The target is a TIGR04540 family protein from Clostridium: MNTYYKNQNDLGIALNFIIDNYWNNNITEKEMIEKINLIIQNNKEKILTKEGYLTVMVHKCGKKRLELISKILKEVT

The starting binder is a nanobody, numbered sequentially: QVQLVETGGGLVQPGGSLRLSCTASGFTFSDKWMTWYRQAPGKQRELVAVISTDGSSTNYTDSVRGRFTISRDNTKNMVYLQMNSLKPEDTAVYYCNVFLGESWGQGTQVTVSS

The two are predicted to dock like this:
């Protein structure tokens, strides 16, 4: 499973592509959640700190996409 | 038994163009998002482009946006990368893959040099 990304630019491209395809009805919510979870679990330290999202991720993904990601991460409980 | 075969690389002058091809087998190609990656000597592999199942959605890393175009032909199980306005920094081995896939082909070498 190639879900490990070496840099935040690649992470941003991948996360944005997943979410944008969900918003455009090209994938289901289930497919989006599965893909987002795989990427986040393998790359947490590049995306998040104790204080929130890293600044580069805010610039790459934007507020709306990160809000959706946050909701997905809470619902995995 | 995913198999990916990249072709179309070569030596080209700055400002030139190349078209890469990827033949895919061992999975239902039309159900998968496809990606191109590249790896320059001594560097980590980086994502270049991604395309949705029917080709209606694409994205690119910033350094190639406007110069590279990803496309696919689901009747031939092929994905392509049209590379225009090539620069020395585009020199790398280029790989295709399924989005989030773990199987890799041999790649195809692109060298941009005067």
């Amino acid at each position: 499973m190639n879900t490990y990304y070496k840099n935040q630019n690649d992470l941003g491209i991948a996360l944005n592509f997943i979410i944008d395809n969900y918003w455009n009805n090209n994938i289901t919510e289930k497919e989006m959640i599965e893909k987002i979870n795989l990427i986040i679990q393998n790359n947490k330290e590049k995306i998040l700190t104790k204080e929130g999202y890293l600044t580069v991720m805010v610039h790459k993904c934007g507020k709306k996409r990160l809000e959706l990601i946050s909701k997905i991460l809470k619902e995995v409980t | 038994q995913v198999q990916l075969v990249e072709t179309g690389g070569g030596l080209v002058q700055p400002g030139g163009s190349l078209r890469l091809s990827c033949t895919a087998s061992g999975f239902t190609f039309s159900d998968k998002w496809m990606t191109w990656y590249r790896q320059a000597p001594g560097k980590q592999r980086e994502l270049v482009a991604v395309i949705s199942t029917d080709g209606s959605s694409t994205n690119y890393t910033d350094s190639v946006r406007g110069r590279f175009t990803i496309s696919r032909d689901n009747t031939k199980n092929m994905v392509y990368l049209q590379m225009n306005s090539l620069k020395p920094e585009d020199t790398a081995v280029y790989y295709c893959n399924v989005f989030l896939g773990e199987s890799w082909g041999q790649g195809t070498q692109v060298t941009v040099s005067s």

Every structure here is computed, and each swap's effect is inferred from those models rather than measured.

What happens if the binder's CDR2 changes serine 52 to arginine?

Prediction: Modelled affinity is essentially unchanged, and the starting design remains the incumbent. Ser52 only grazes the target's Phe17 and Asn21. The nanobody now docks differently, with Arg52 forming a salt bridge to target Glu67 and a hydrogen bond to the Lys64 backbone.

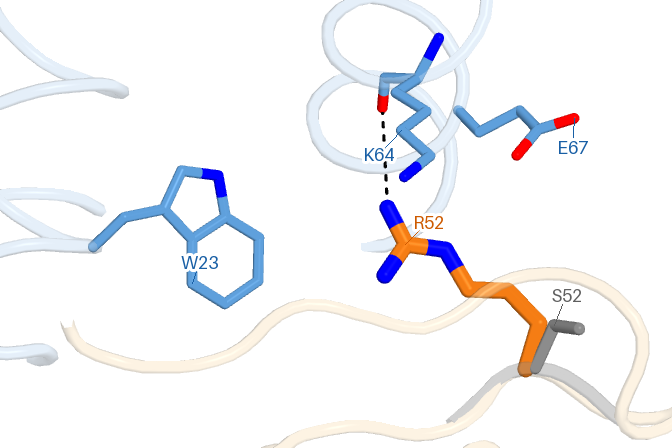
Serine 52 to arginine near target Trp23, Lys64 and Glu67, with the old binder overlaid on the new pose (old side chain gray, new orange, target blue). Only one of the repeated predictions is pictured each time, with dashes for its possible hydrogen bonds; only those that persist from model to model count as bonds in the text.

What about serine 52 to threonine, with leucine 100 to phenylalanine in CDR3?

Prediction: Computed affinity decreases sharply, and no reliable pose emerges. Leu100 rests against the target's Thr3, Tyr5, Lys35 and Ile39. A rigid ring may fit poorly there, though Thr52 could also be responsible.

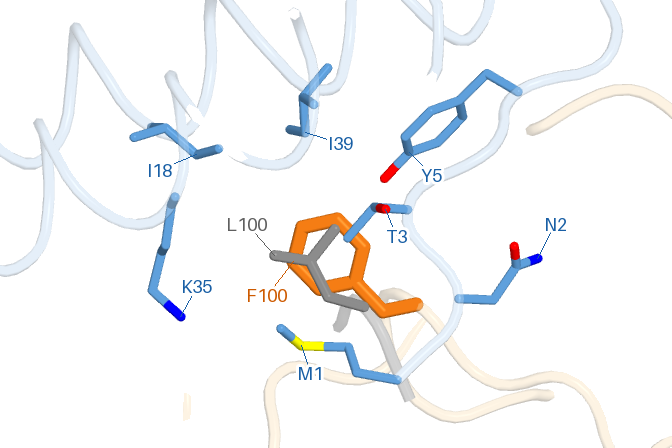
Leucine 100 to phenylalanine, with target Thr3, Tyr5, Lys35 and Ile39.

How does CDR2 respond to valine 50 to isoleucine and isoleucine 51 to threonine?

Prediction: The pair is predicted to boost binding, and this design becomes the incumbent. Position 50 still packs against target Phe17 and position 51 still skims it, while binder Gly101 loses a backbone hydrogen bond to target Asn2. Isoleucine's extra carbon may cover the ring better, but the contacts cannot apportion the gain.

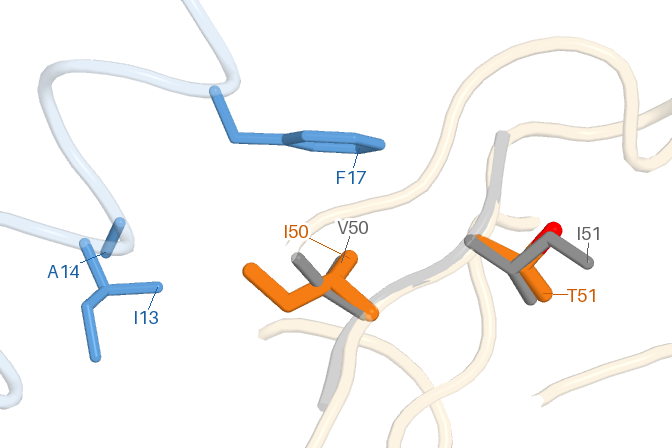
Valine 50 to isoleucine and isoleucine 51 to threonine, with target Ile13, Ala14 and Phe17.

What follows from isoleucine 50 to phenylalanine plus leucine 100 to methionine?

Prediction: Expected affinity decreases steeply, leaving the pose uncertain. In the incumbent, Ile50 meets target Phe17, while Leu100 touches target Thr3, Tyr5 and Ile39 and bonds backbone to backbone with Asn2. Phe50 might crowd the target's ring, but neither swap is tested alone.

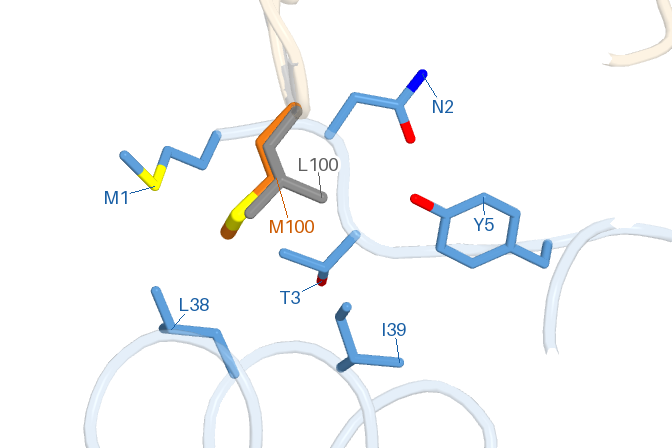
Leucine 100 to methionine, overlaid near target Asn2, Thr3, Tyr5 and Ile39.

Suppose CDR2 takes threonine 51 to tyrosine and serine 57 to glutamine?

Prediction: These swaps are predicted to diminish binding greatly. The incumbent's Ser57 lies against target Phe17 and hydrogen-bonds to Asn21. In the altered pose, Gln57 instead leans on target Lys64 and bonds to its backbone, while Tyr51 finds no lasting partner. The original site may lack room for the larger residues.

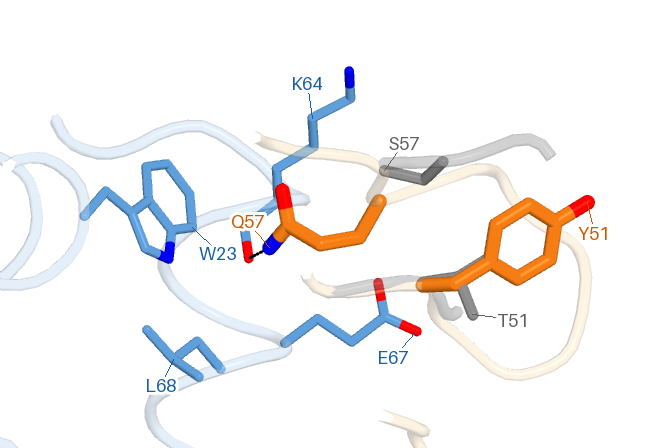
Serine 57 to glutamine and threonine 51 to tyrosine, overlaid near target Trp23, Lys64, Glu67 and Leu68.

How do threonine 58 to aspartate and leucine 100 to glutamine fare?

Prediction: Modelled affinity decreases markedly, with no dependable pose. Binder Thr58 only brushes target Phe17, whereas Leu100 lies against target Tyr5 and Ile39. A polar amide probably suits that greasy patch poorly, although the new charge at 58 may contribute.

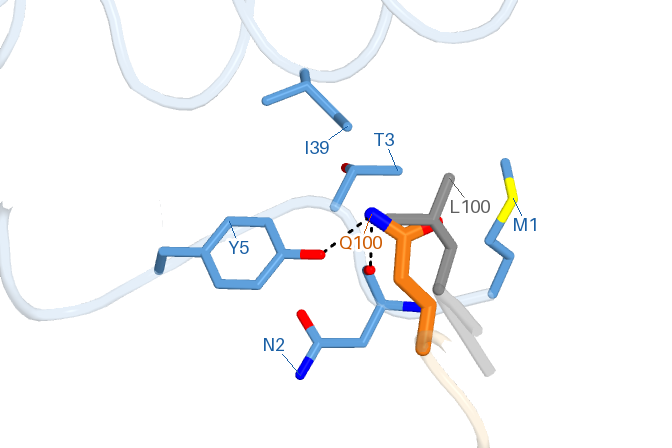
Leucine 100 to glutamine, with target Thr3, Tyr5 and Ile39.

What comes of tryptophan 33 to isoleucine in CDR1, with glutamate 102 to glutamine in CDR3?

Prediction: There is a large decrease in predicted affinity, and the docking is unresolved. Binder Trp33 spans the target's Phe17, Ile18, Asn21, Ile27 and Lys35, a surface isoleucine is probably too small to cover. Glu102 hydrogen-bonds to the backbone of target Met1 and Asn2, so removing its charge may also cost something.

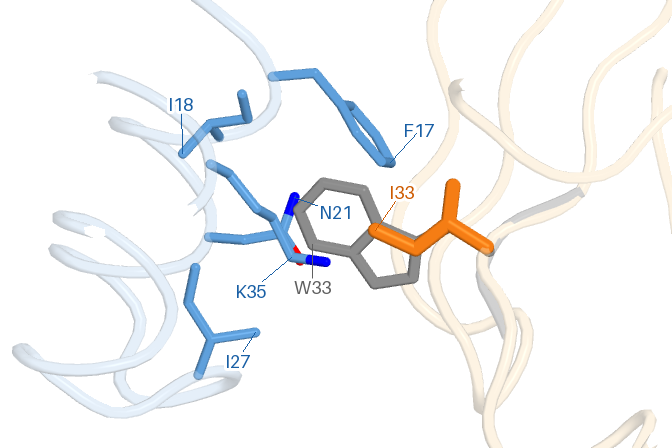
Tryptophan 33 to isoleucine, overlaid near target Phe17, Ile18, Asn21, Ile27 and Lys35.

What does serine 52 to glutamine do alone?

Prediction: It is expected to diminish binding. Gln52 packs against target Phe17, which serine hardly reaches, so added contact is not enough. Its amide may give up water without gaining a hydrogen-bond partner.

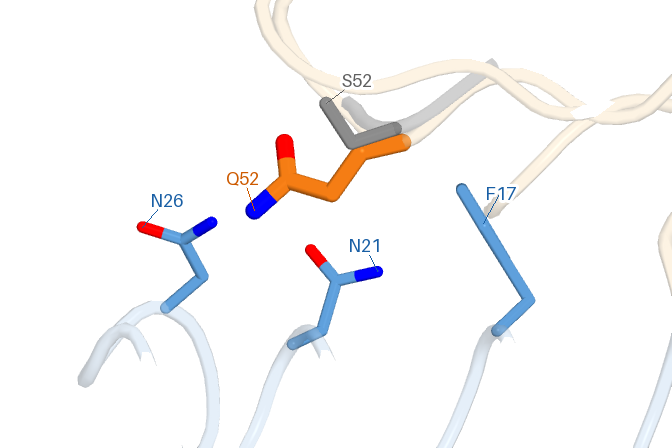
Serine 52 to glutamine, with target Phe17, Asn21 and Asn26.

And phenylalanine 99 to histidine, in CDR3?

Prediction: This single swap is predicted to diminish binding severely, and no convincing pose remains. Binder Phe99 sits on the target's helical Ala14 and Ile18. These nonpolar side chains offer histidine's nitrogens no hydrogen bonds, which plausibly explains the loss.

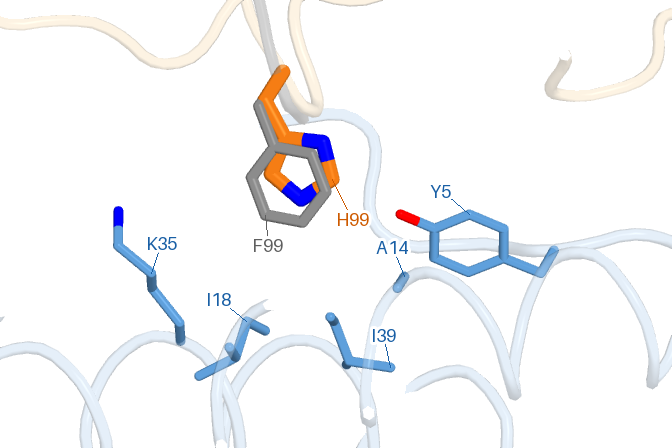
Phenylalanine 99 to histidine, overlaid near target Ala14 and Ile18.

What if isoleucine 50 to valine accompanies serine 57 to threonine?

Prediction: Computed affinity decreases heavily, without a trustworthy pose. Both binder positions touch target Phe17 in the incumbent. Val50 works in the starting design, so suspicion leans toward Thr57, whose methyl group could disturb the hydrogen bond to target Asn21. The pairing leaves this unproven.

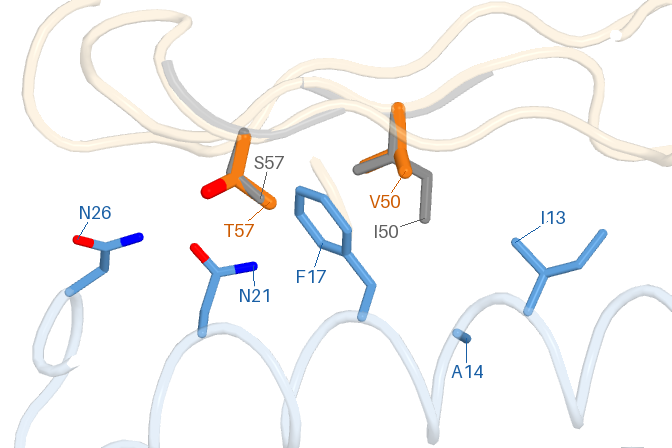
Serine 57 to threonine and isoleucine 50 to valine, overlaid near target Phe17 and Asn21.

How does CDR3 take phenylalanine 99 to tyrosine with glycine 101 to proline?

Prediction: The design is predicted to bind far more weakly and has no settled pose. Tyrosine adds a hydroxyl to the ring that meets target Ala14 and Ile18. Gly101 scarcely touches target Asn2, but proline would restrict the loop's backbone. Either could spoil the fit.

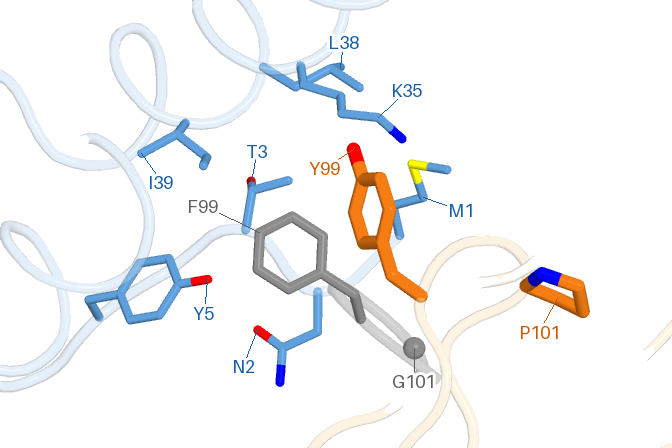
Phenylalanine 99 to tyrosine and glycine 101 to proline, overlaid near target Asn2, Tyr5 and Ile39.

What is the effect of serine 52 to isoleucine?

Prediction: Predicted affinity increases, making this design the incumbent. Ile52 packs against target Phe17 and Asn26, and its nonpolar branch probably suits the ring better than glutamine's amide. Elsewhere, binder Leu100 trades target Thr3 for Leu38, Trp33 leaves target Asn21, and Glu102 loses its bond to target Met1.

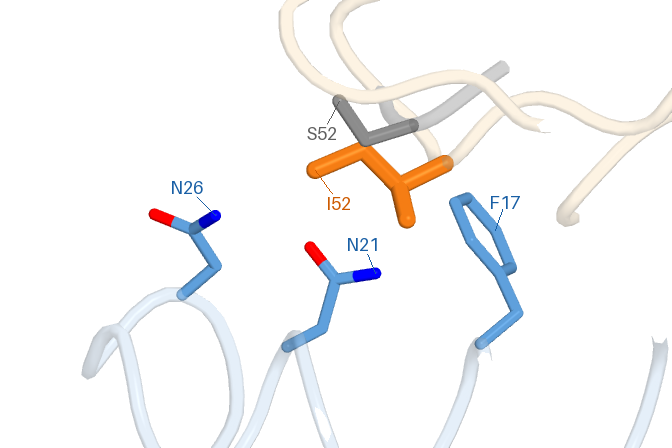
Serine 52 to isoleucine, with target Phe17, Asn21 and Asn26.

What does CDR2 make of threonine 58 to alanine?

Prediction: Modelled binding holds about level, and the incumbent stays. Both residues merely graze target Phe17, suggesting that threonine's hydroxyl and methyl add little.

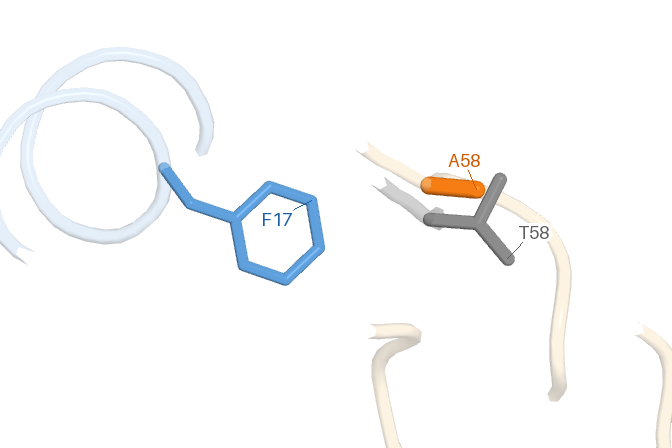
Threonine 58 to alanine, with target Phe17.

How about threonine 51 to isoleucine with threonine 53 to serine?

Prediction: Together they are predicted to diminish binding. Binder position 51 loses its faint touch on target Phe17, and position 53 has no persistent contact before or after. The contacts explain little, though CDR2's shape may be affected.

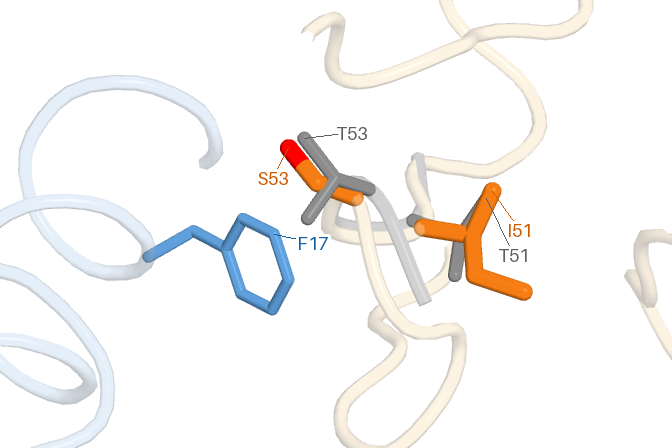
Threonine 51 to isoleucine and threonine 53 to serine, with target Phe17.

Where do asparagine 59 to aspartate and leucine 100 to methionine lead?

Prediction: Expected affinity increases, and this design takes over as the incumbent. Asp59 keeps asparagine's contact with target Phe17. Where Leu100 meets target Leu38 and Ile39, Met100 reaches Met1, Thr3, Lys35 and Ile39 and bonds backbone to backbone with Asn2. Binder Glu102 also regains its hold on target Met1 and Asn2. Methionine's flexibility may help, but credit belongs to the pair. Its tolerance here points to Phe50 as the earlier problem.

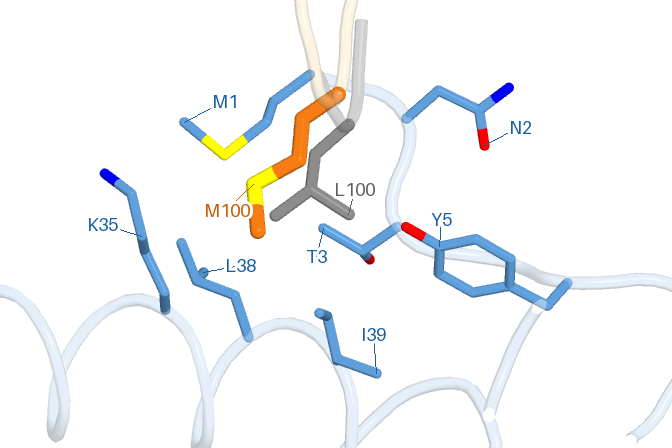
Leucine 100 to methionine, with target Met1, Asn2, Thr3, Lys35, Leu38 and Ile39.

What results from tryptophan 33 to methionine and isoleucine 52 to glutamate?

Prediction: Computed affinity decreases drastically, and the pose becomes uncertain. The binder loses the broad ring covering target Phe17, Ile18, Ile27 and Lys35, and puts a charge where Ile52 meets Phe17. Both swaps plausibly weaken the hydrophobic interface.

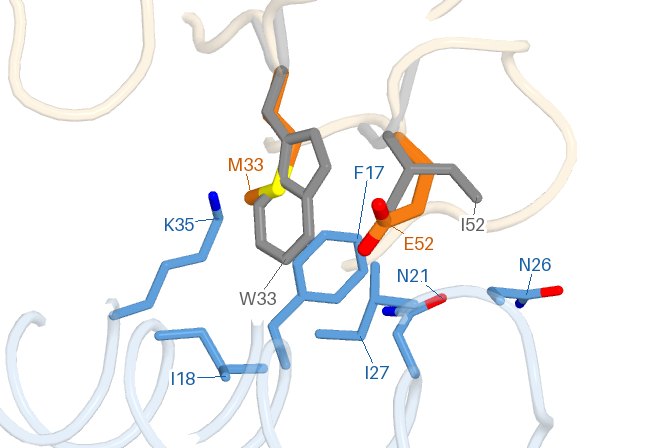
Tryptophan 33 to methionine and isoleucine 52 to glutamate, overlaid near target Phe17, Ile18, Asn26, Ile27 and Lys35.

What happens with phenylalanine 99 to isoleucine and glutamate 102 to histidine?

Prediction: The combination is predicted to diminish binding substantially, with no credible pose. Isoleucine is nonpolar but may not match the flat ring against target Ala14 and Ile18. Histidine may also lose glutamate's hydrogen bond to the target's Met1 backbone.

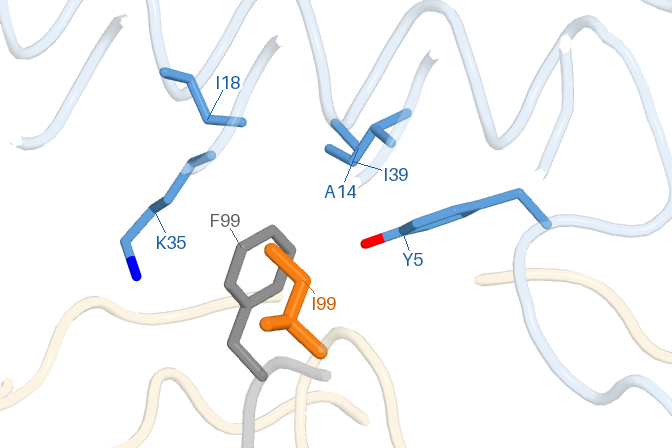
Phenylalanine 99 to isoleucine, with target Ala14 and Ile18.

The best design carries Ile50, Thr51, Ile52, Asp59 and Met100. It has a confidently modelled interface and is predicted to bind far better than the start.

Its sequence is: QVQLVETGGGLVQPGGSLRLSCTASGFTFSDKWMTWYRQAPGKQRELVAITITDGSSTDYTDSVRGRFTISRDNTKNMVYLQMNSLKPEDTAVYYCNVFMGESWGQGTQVTVSS

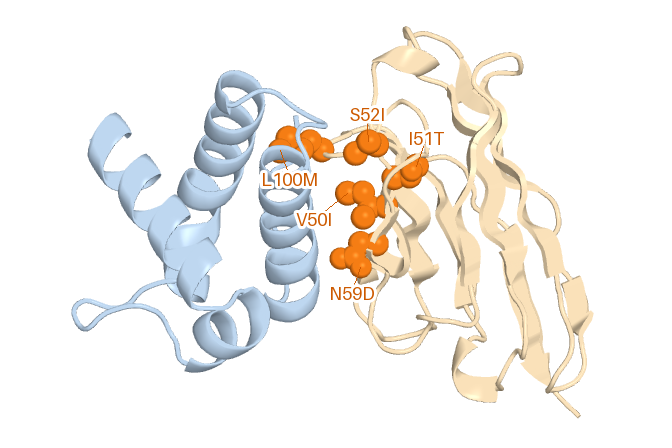
The final complex, with the target pale blue, the binder pale orange and side chains that differ from the start as orange spheres.

The predictions favor a binder that covers the target's helical Ala14, Phe17 and Ile18 with well-fitted nonpolar side chains: Trp33, Phe99, and isoleucines at 50 and 52. Small, polar Ser57 supplies a hydrogen bond to target Asn21, and aspartate is accepted at 59. At the target's N-terminus, the models favor a flexible hydrophobic residue at 100 that also reaches Ile39, with Glu102 bonding to the Met1 backbone. In the binder's framework, Gln44, Leu47 and Thr61 hold target Lys6, Asp10 and Asn9 respectively, though none is varied.

The predictions argue against histidine at 99 and glutamine at 52. Less certainly, because the swaps come in pairs, they discourage other replacements of Phe99, shrinking Trp33, enlarging Ser57, replacing Glu102, rings at 50 or 100, and glutamine at 100.